The target is the Phage-Barnase-EndoU-ColicinE5/D-RelE like nuclease 2 domain-containing protein from Archaea.

Target sequence: MSFIFEIEDKSGRKIHLDKKQWEHIAKEHPEVNKLEYIEETLKNPLKITTYEYDDTIKYYYKYFKERKTTKYLMIIVKYLNGKGFIITAYFVRYIR

Starting nanobody, numbered sequentially along the chain: EVQLVESGGGVVQPGGSLRLSCAASGFTFSDYVMYWYRQAAGIERELIASIFNGDIPDYVDSVKGRFTISRDNSENTMYLQMNSLRAEDTGLYYCARLDFYLDDAEGGDPKEKLYWGQGTLVTVSS

Folding the sequences together gives this model.
């Protein structure tokens, strides 16, 4: 598996971003234009929530005060056998 | 156009096996979180298995060890191998694609949407 990077979240779990998913994020959500935004959010999230219908999907949120309307970065991670894989990331107005 | 077409359902005895297929068109299915769901009469749909750009699918406890999800990326097709079938496995089986979106063009509420196939019927009956 070819990864752009691997990050440890606050709890020590390894979270992977592969090239395909970074290209998806960059194309569909160009405001997420620095890998540092993703790294900061995974390492020190304001809140982590769980998708109601699949408990292996987690949402990581972090506040970015410099943003005007969509101030929270949300990163969606699918966990498989203790490893995380980033599905997508984008800025949102609300935390769920 | 995004389409998901399930096939392979049928009538089988308890302890038997079936292999379901989910053929995807209009998108590359390996780019998305894909699911198998089932629905017995009179109850809500139940998530039973998922797969994403990882090595190991995830299963709910009731099917773990009996059902195996797999895929053929060259055919853009996902499979569900169902072994040791039980009467309680009877139902309409759907594959689904999970999308993430915002409900407002300027970044509203984060939402999820499932695109569904039409389903394939599995009946486990003696």
């Amino acid at each position: 598996m070819s990864f752009i990077f691997e990050i440890e979240d606050k709890s020590g779990r390894k979270i992977h971003l592969d090239k395909k998913q970074w290209e998806h994020i960059a194309k569909e959500h160009p405001e997420v234009n620095k890998l540092e935004y993703i790294e900061e959010t995974l390492k020190n999230p304001l809140k982590i929530t769980t998708y109601e219908y699949d408990d292996t999907i987690k949402y990581y949120y972090k506040y970015f005060k410099e943003r005007k309307t969509t101030k929270y970065l949300m990163i969606i991670v699918k966990y498989l056998n203790g490893k995380g894989f980033i599905i997508t990331a984008y800025f949102v107005r609300y935390i769920r | 156009e995004v389409q998901l077409v399930e096939s392979g359902g049928g009538v089988v005895q308890p302890g038997g096996s079936l292999r379901l297929s989910c053929a995807a068109s209009g998108f590359t299915f390996s780019d998305y979180v894909m699911y198998w769901y089932r629905q017995a009469a009179g109850i809500e749909r139940e998530l039973i298995a998922s797969i994403f750009n990882g090595d190991i699918p995830d299963y709910v406890d009731s099917v773990k060890g009996r059902f195996t999800i797999s895929r053929d990326n060259s055919e853009n097709t996902m499979y569900l191998q169902m072994n040791s079938l039980r009467a309680e496995d009877t139902g309409l089986y759907y594959c689904a694609r999970l999308d993430f979106y915002l409900d407002d063009a300027e970044g509203g509420d984060p939402k999820e949407k499932l695109y569904w196939g039409q389903g394939t019927l599995v009946t486990v009956s003696s």

All structures and binding outcomes here are computed predictions, untested by experiment.

Trial 1. With Asp31Ser, Leu102Phe and Glu112Ala, the binder is predicted to underperform its parent, the starting design. Ser31 in CDR1 gives up a salt bridge to target Lys20, and Ala112 in CDR3 a hydrogen bond to target Tyr59. Phe102 keeps leucine's packing partners, but CDR3 loses bonds to target Arg93 and Arg96. The missing polar contacts probably explain the decline, and the parent stays.

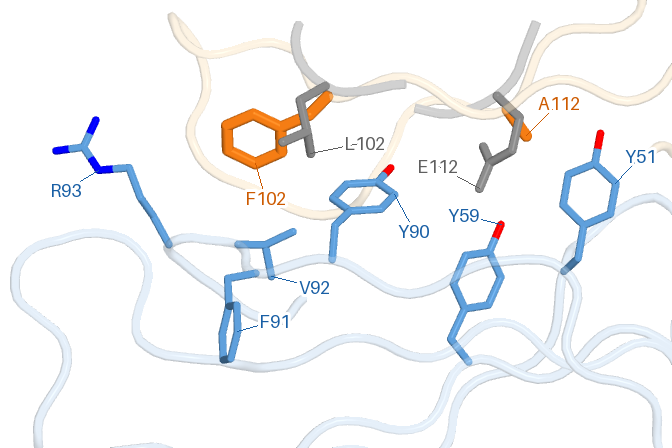
Leu102Phe and Glu112Ala, with old side chains gray, new ones orange, and target residues including Tyr51, Tyr59 and Tyr90 blue. Throughout, dashed lines are the polar contacts of just the one model drawn; only those that persist from model to model count as bonds in the text.

Trial 2. The prediction is that Asp104Glu with Gly108Asn strengthens binding. Neither CDR3 residue explains this directly: Glu104 drops the salt bridge to target Arg93, and Asn108 only grazes target Val92. The benefit may lie elsewhere, as binder Val33 now meets target Lys78 and binder Pro110 meets target Val92. This variant becomes the parent.

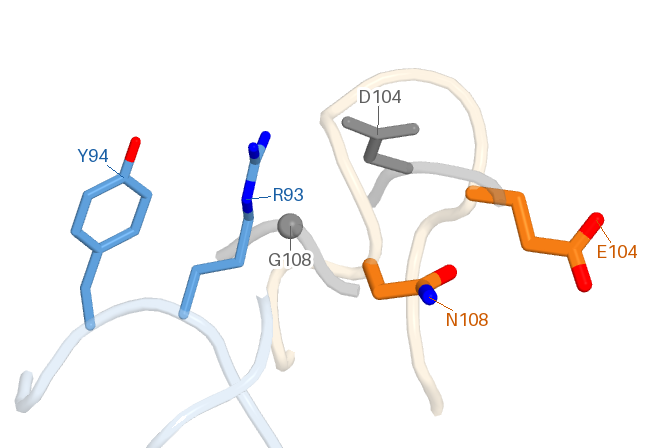
Asp104Glu and Gly108Asn with target Arg93 and Tyr94.

Trial 3. The Ser50Arg, Asp58Gly variant performs far worse than the parent in the model and is discarded. In the parent's CDR2, Ser50 hydrogen-bonds to target Lys78 and Asp58 brushes target Leu80 and Asn81. Arginine may crowd and repel that lysine, but the variant has no reliable pose to confirm it.

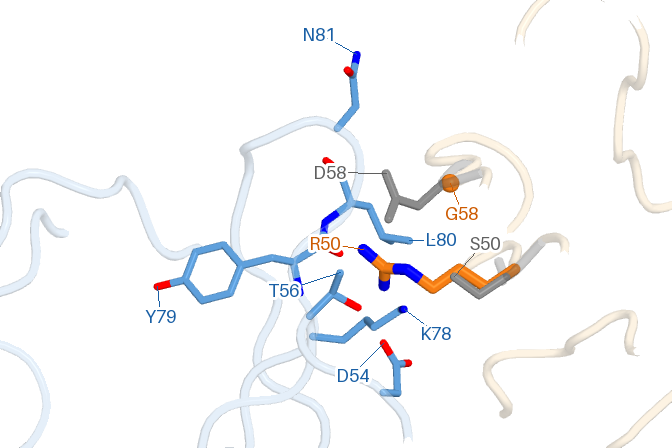
Ser50Arg and Asp58Gly laid onto the parent's pose, with target Asp54, Lys78, Leu80 and Asn81.

Trial 4. With Phe52Asp, Asp58Leu and Gly107Phe, predicted engagement is far poorer, so the parent stays. Binder Phe52 had rested on a largely hydrophobic patch including target Phe85, Ile86 and Ile87, where a carboxylate would probably be costly to bury. The variant cannot be placed with confidence, and any of the three mutations could contribute.

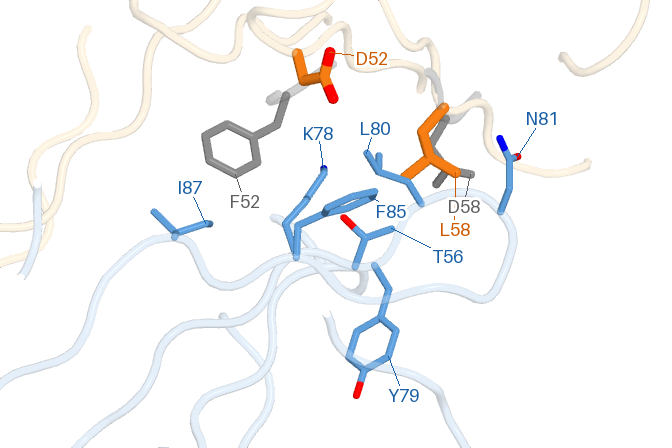
Phe52Asp and Asp58Leu with target Lys78, Leu80, Phe85 and Ile87.

Trial 5. Introduced into the parent, Tyr35Trp and Ser50Glu produce a large predicted loss in binding and are dropped. They remove the hydroxyls that bonded to target Asp54 and Lys78, respectively. No dependable pose emerges. Glutamate might seem to suit lysine, but both charges at binder position 50 have now accompanied losses, suggesting limited room.

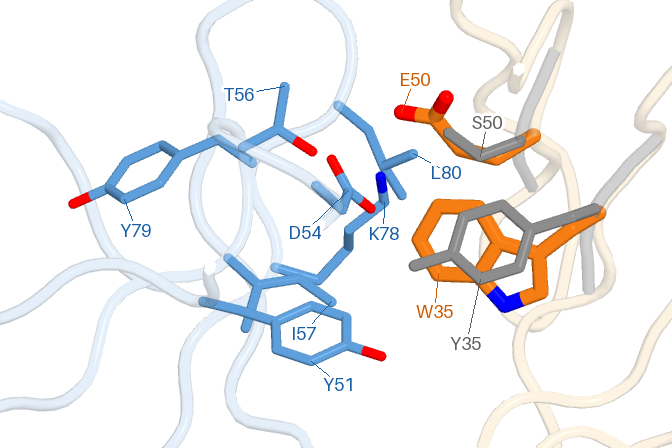
Tyr35Trp and Ser50Glu laid onto the parent's pose, with target Asp54 and Lys78.

Trial 6. Introduce Ile56Leu, Leu98Phe and Gly107Phe, and computed binding declines steeply. Binder Phe98 extends beyond target Tyr51 to Ile57 and Ile76, and binder Leu56 settles against target Leu80 and Phe85. Yet the pose moves, separating binder Phe100 from target Ile57, and binder Val33 and Phe52 from target Lys78. Added bulk may displace good packing. The parent stays.

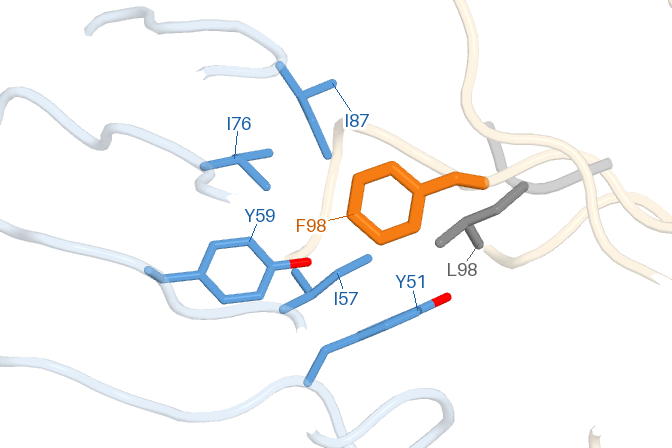
Leu98Phe with target Tyr51, Ile57 and Ile76.

Trial 7. With Phe100Thr and Leu102Phe, the binder is expected to fall far short of the parent, which is retained. Binder Phe100 had spanned target Ile57, Tyr59, Ile76 and Ile87; of these, threonine reaches only Ile76. Phe102 gains target Met74 and Val92, but binder Pro110 loses both. A ring at 102 apparently cannot replace the one at 100.

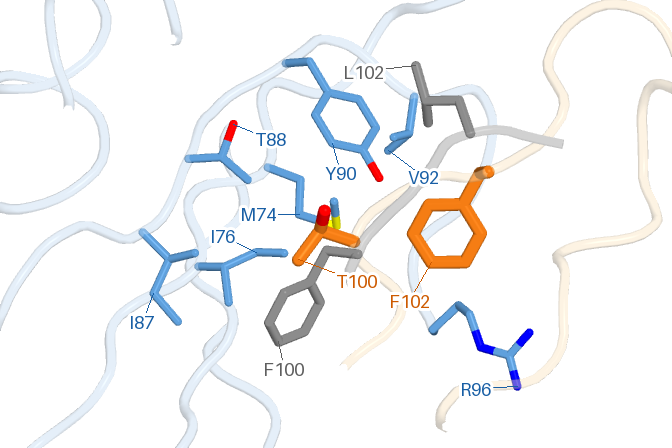
Phe100Thr and Leu102Phe with target Met74, Ile76, Ile87, Tyr90 and Val92.

Trial 8. The model suggests that Asp58Phe, Leu102Val and Leu114Val greatly weaken binding, and none is kept. Binder Leu102 had leaned on target Tyr90, which the shorter valine may struggle to reach. The other two positions made only glancing contact. Without a trustworthy pose, the cause remains open.

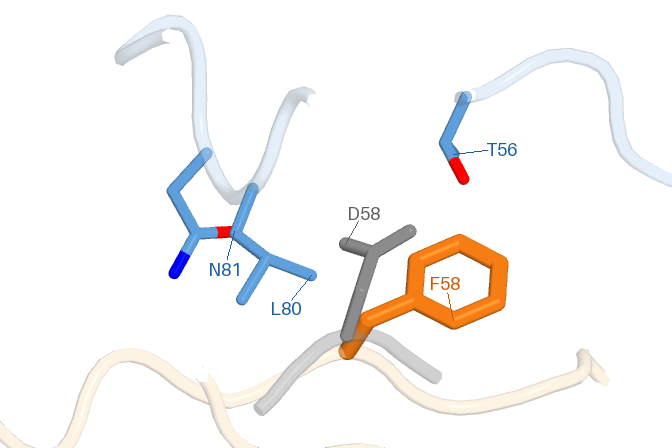
Asp58Phe with target Thr56, Leu80 and Asn81.

Trial 9. The Val33Asp, Phe52Ser, Asn53Arg variant is predicted to perform far worse and is set aside. In a shifted pose, the new residues all form hydrogen bonds, to target Asp18, Gln21 or His24. However, binder positions 33 and 52 no longer cover target Ile87, and binder Tyr35 loses its bond to target Asp54. Polar contacts seem a poor exchange for this hydrophobic packing.

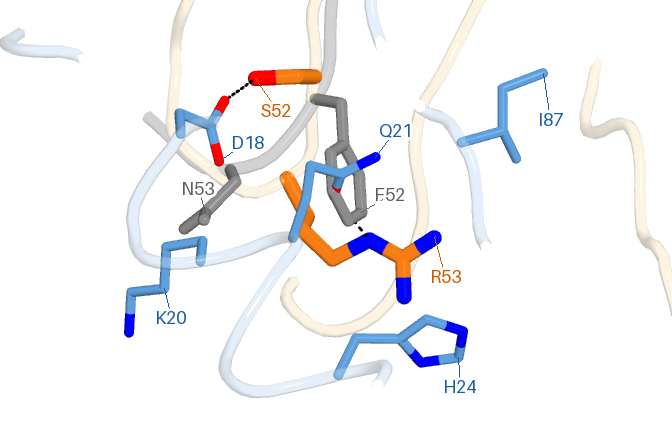
Phe52Ser and Asn53Arg with target Asp18, Gln21 and His24, the parent laid onto the new pose.

Trial 10. With Val33Leu, Ile56Ala, Pro57Asp and Lys113Ala, the modelled target is engaged better than by the parent. Binder Leu33 keeps contact with target Lys78, Ala56 nestles against target Leu80 and Phe85, and binder Asn53 also reaches that phenylalanine. The new Asp57 and Ala113 make little or no contact. CDR2 may seat more closely, though no mutation can be credited alone. All four carry forward.

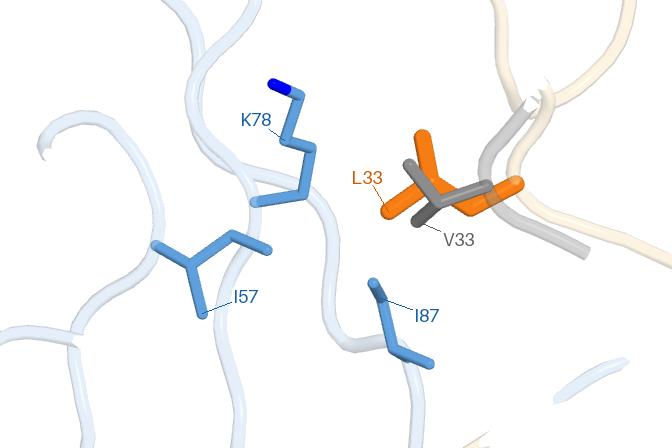
Val33Leu with target Ile57, Lys78 and Ile87.

Trial 11. In the new parent, Phe52Ile, Phe100Val and Leu102His produce a large predicted loss and are discarded. The binder shifts: Ile52 leaves target Ile87, Val100 trades target Ile57, Ile76 and Ile87 for Tyr90, and His102 finds no lasting partner. The smaller side chains probably cannot cover what the two phenylalanines did.

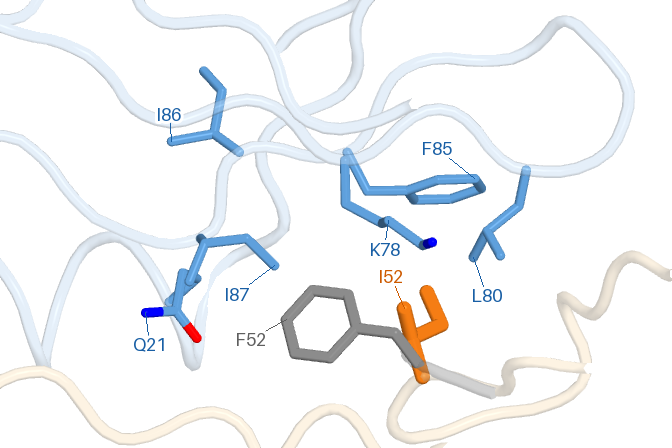
Phe52Ile with target Leu80, Phe85 and Ile87.

Trial 12. Introduce Ser50Arg, Asp58Tyr, Leu102Asn and Pro110Val, and predicted binding drops sharply. In an altered pose, binder Arg50 pairs with target Asp54 but sits near the like-charged target Lys78. Tyr58 loses the hold on target Leu80 and Asn81 that aspartate has in this parent. Asn102 scarcely reaches target Tyr90, and Val110 lacks the backbone bond to target Arg96. These costs seem to outweigh the new contacts, and the parent stays.

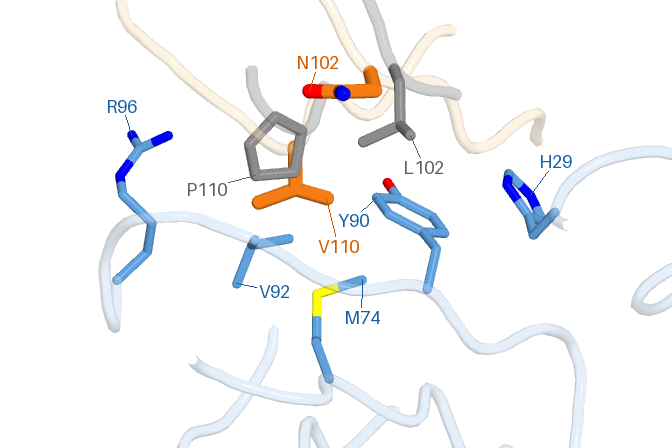
Pro110Val and Leu102Asn with target Met74, Tyr90, Val92 and Arg96.

Trial 13. With Tyr35Trp, Asp58Glu, Pro110Leu and Glu112Val, the binder is computed to trail the parent badly and is dropped. The original residues hydrogen-bonded to target Asp54, Asn81, Arg96 and Tyr59, respectively. Disturbing so many anchors together may be why no convincing pose is found.

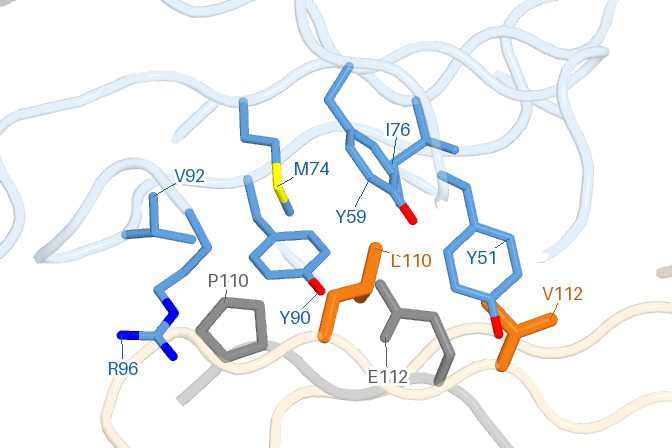
Pro110Leu and Glu112Val with target Tyr51, Tyr59, Met74 and Arg96.

Trial 14. The expectation is that Asp31Trp, Leu33Trp and Glu112Met weaken binding severely, so the parent stands. The mutations remove the acids paired with target Lys20 and Arg96, and put a large indole where leucine met target Lys78. Lost charge pairing and crowding are plausible causes, but the pose is too uncertain to tell.

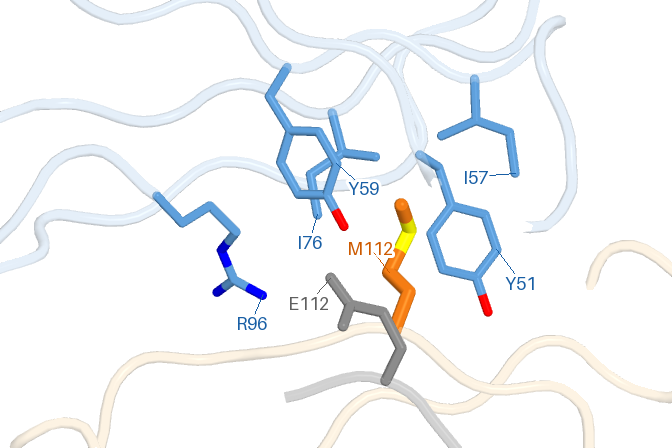
Glu112Met with target Tyr51, Tyr59 and Arg96.

Trial 15. The Leu33Val, Ala56Ser, Asp57Ser variant fares far worse in the prediction and is not kept. Binder Val33 loses target Lys78, Ser56 loses target Leu80, and binder Phe52 slips off target Ile87. Valine reached that lysine in an earlier parent, so its effect probably depends on the accompanying CDR2 residues.

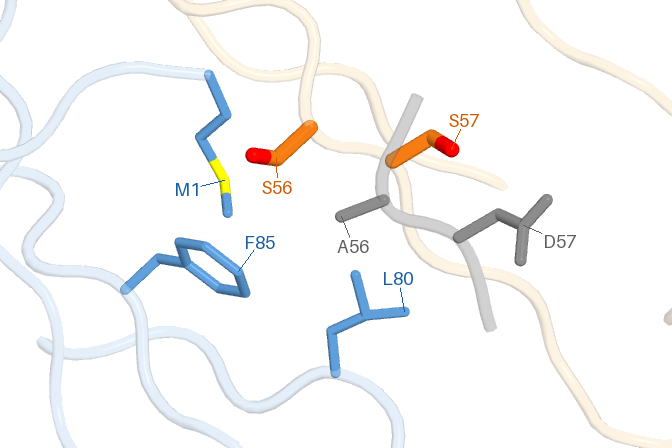
Ala56Ser and Asp57Ser with target Met1, Leu80 and Phe85.

Trial 16. With Asn53Gln and Glu112Gly, computed engagement is much poorer, and the parent remains. Binder Gln53 still bonds to target Asp18 but leaves target Phe85. Gly112 forfeits packing with target Tyr51, a hydrogen bond to target Tyr59 and a salt bridge to target Arg96, making it the likelier cause, though it is not tested alone.

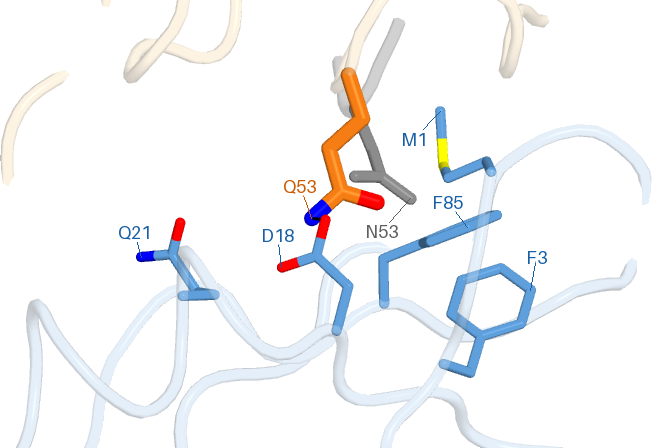
Asn53Gln with target Asp18 and Phe85.

Trial 17. Introduced into the parent, Phe29Ser, Tyr32Phe and Asn53His produce a predicted gain in binding and are kept. Binder His53 preserves the bond to target Asp18 and meets target Met1. Ser29 and Phe32 make little or no contact, but may let CDR1 rearrange: binder Asp31 exchanges its salt bridge with target Lys20 for hydrogen bonds to target His24, His29 and Thr88. The gain comes despite binder Ser50 losing its bond to target Lys78.

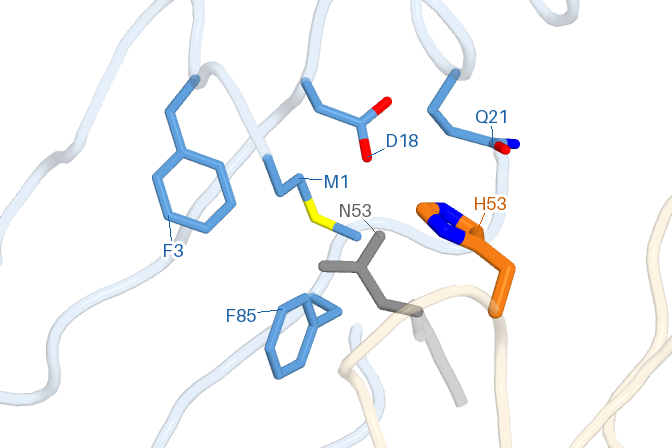
Asn53His with target Met1, Asp18 and Phe85.

This variant is the best overall, predicted to bind far better than the start. It carries Phe29Ser, Tyr32Phe, Val33Leu, Asn53His, Ile56Ala, Pro57Asp, Asp104Glu, Gly108Asn and Lys113Ala.

Final sequence: EVQLVESGGGVVQPGGSLRLSCAASGFTSSDFLMYWYRQAAGIERELIASIFHGDADDYVDSVKGRFTISRDNSENTMYLQMNSLRAEDTGLYYCARLDFYLDEAEGNDPKEALYWGQGTLVTVSS

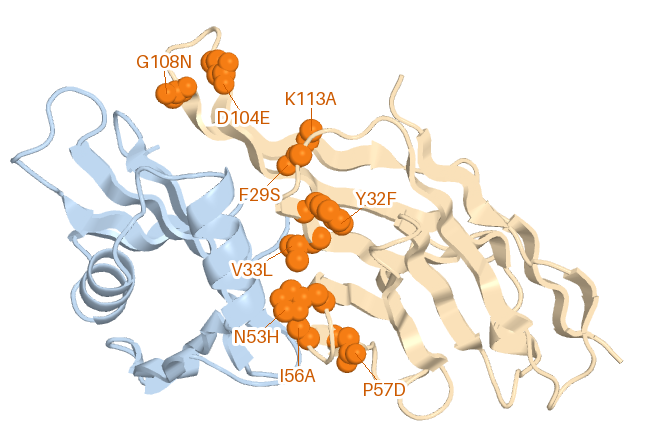
The final complex, with target pale blue, binder pale orange, and side chains that differ from the start as orange spheres.

Because mutations always came in groups, the preferences at each position are inferences. The predictions favor a hydrophobic center on the target's strands, with binder Phe52 on target Phe85 and Ile87, and binder Phe100 on target Ile57, Ile76 and Ile87. Around these rings they favor modest nonpolar binder residues: Leu33 against target Lys78, Ala56 against target Phe85, Leu98 against target Tyr51, Leu102 against target Tyr90, and Pro110 against target Met74 and Val92.

They also favor well-matched polar groups. Binder Glu112 serves target Tyr59 and Arg96, binder Tyr35 bonds to target Asp54, and binder Asp58 to the backbone of target Asn81. Binder Asp31 engages the target's nearby histidines, while binder position 53 supplies a hydrogen-bond donor to target Asp18.

The predictions disfavor shrinking either central phenylalanine, removing the charge at binder position 112, placing a long charged residue at 50, or adding bulkier rings at 33, 35, 58, 98 or 102. New contacts are favored mainly when they leave the central packing in place.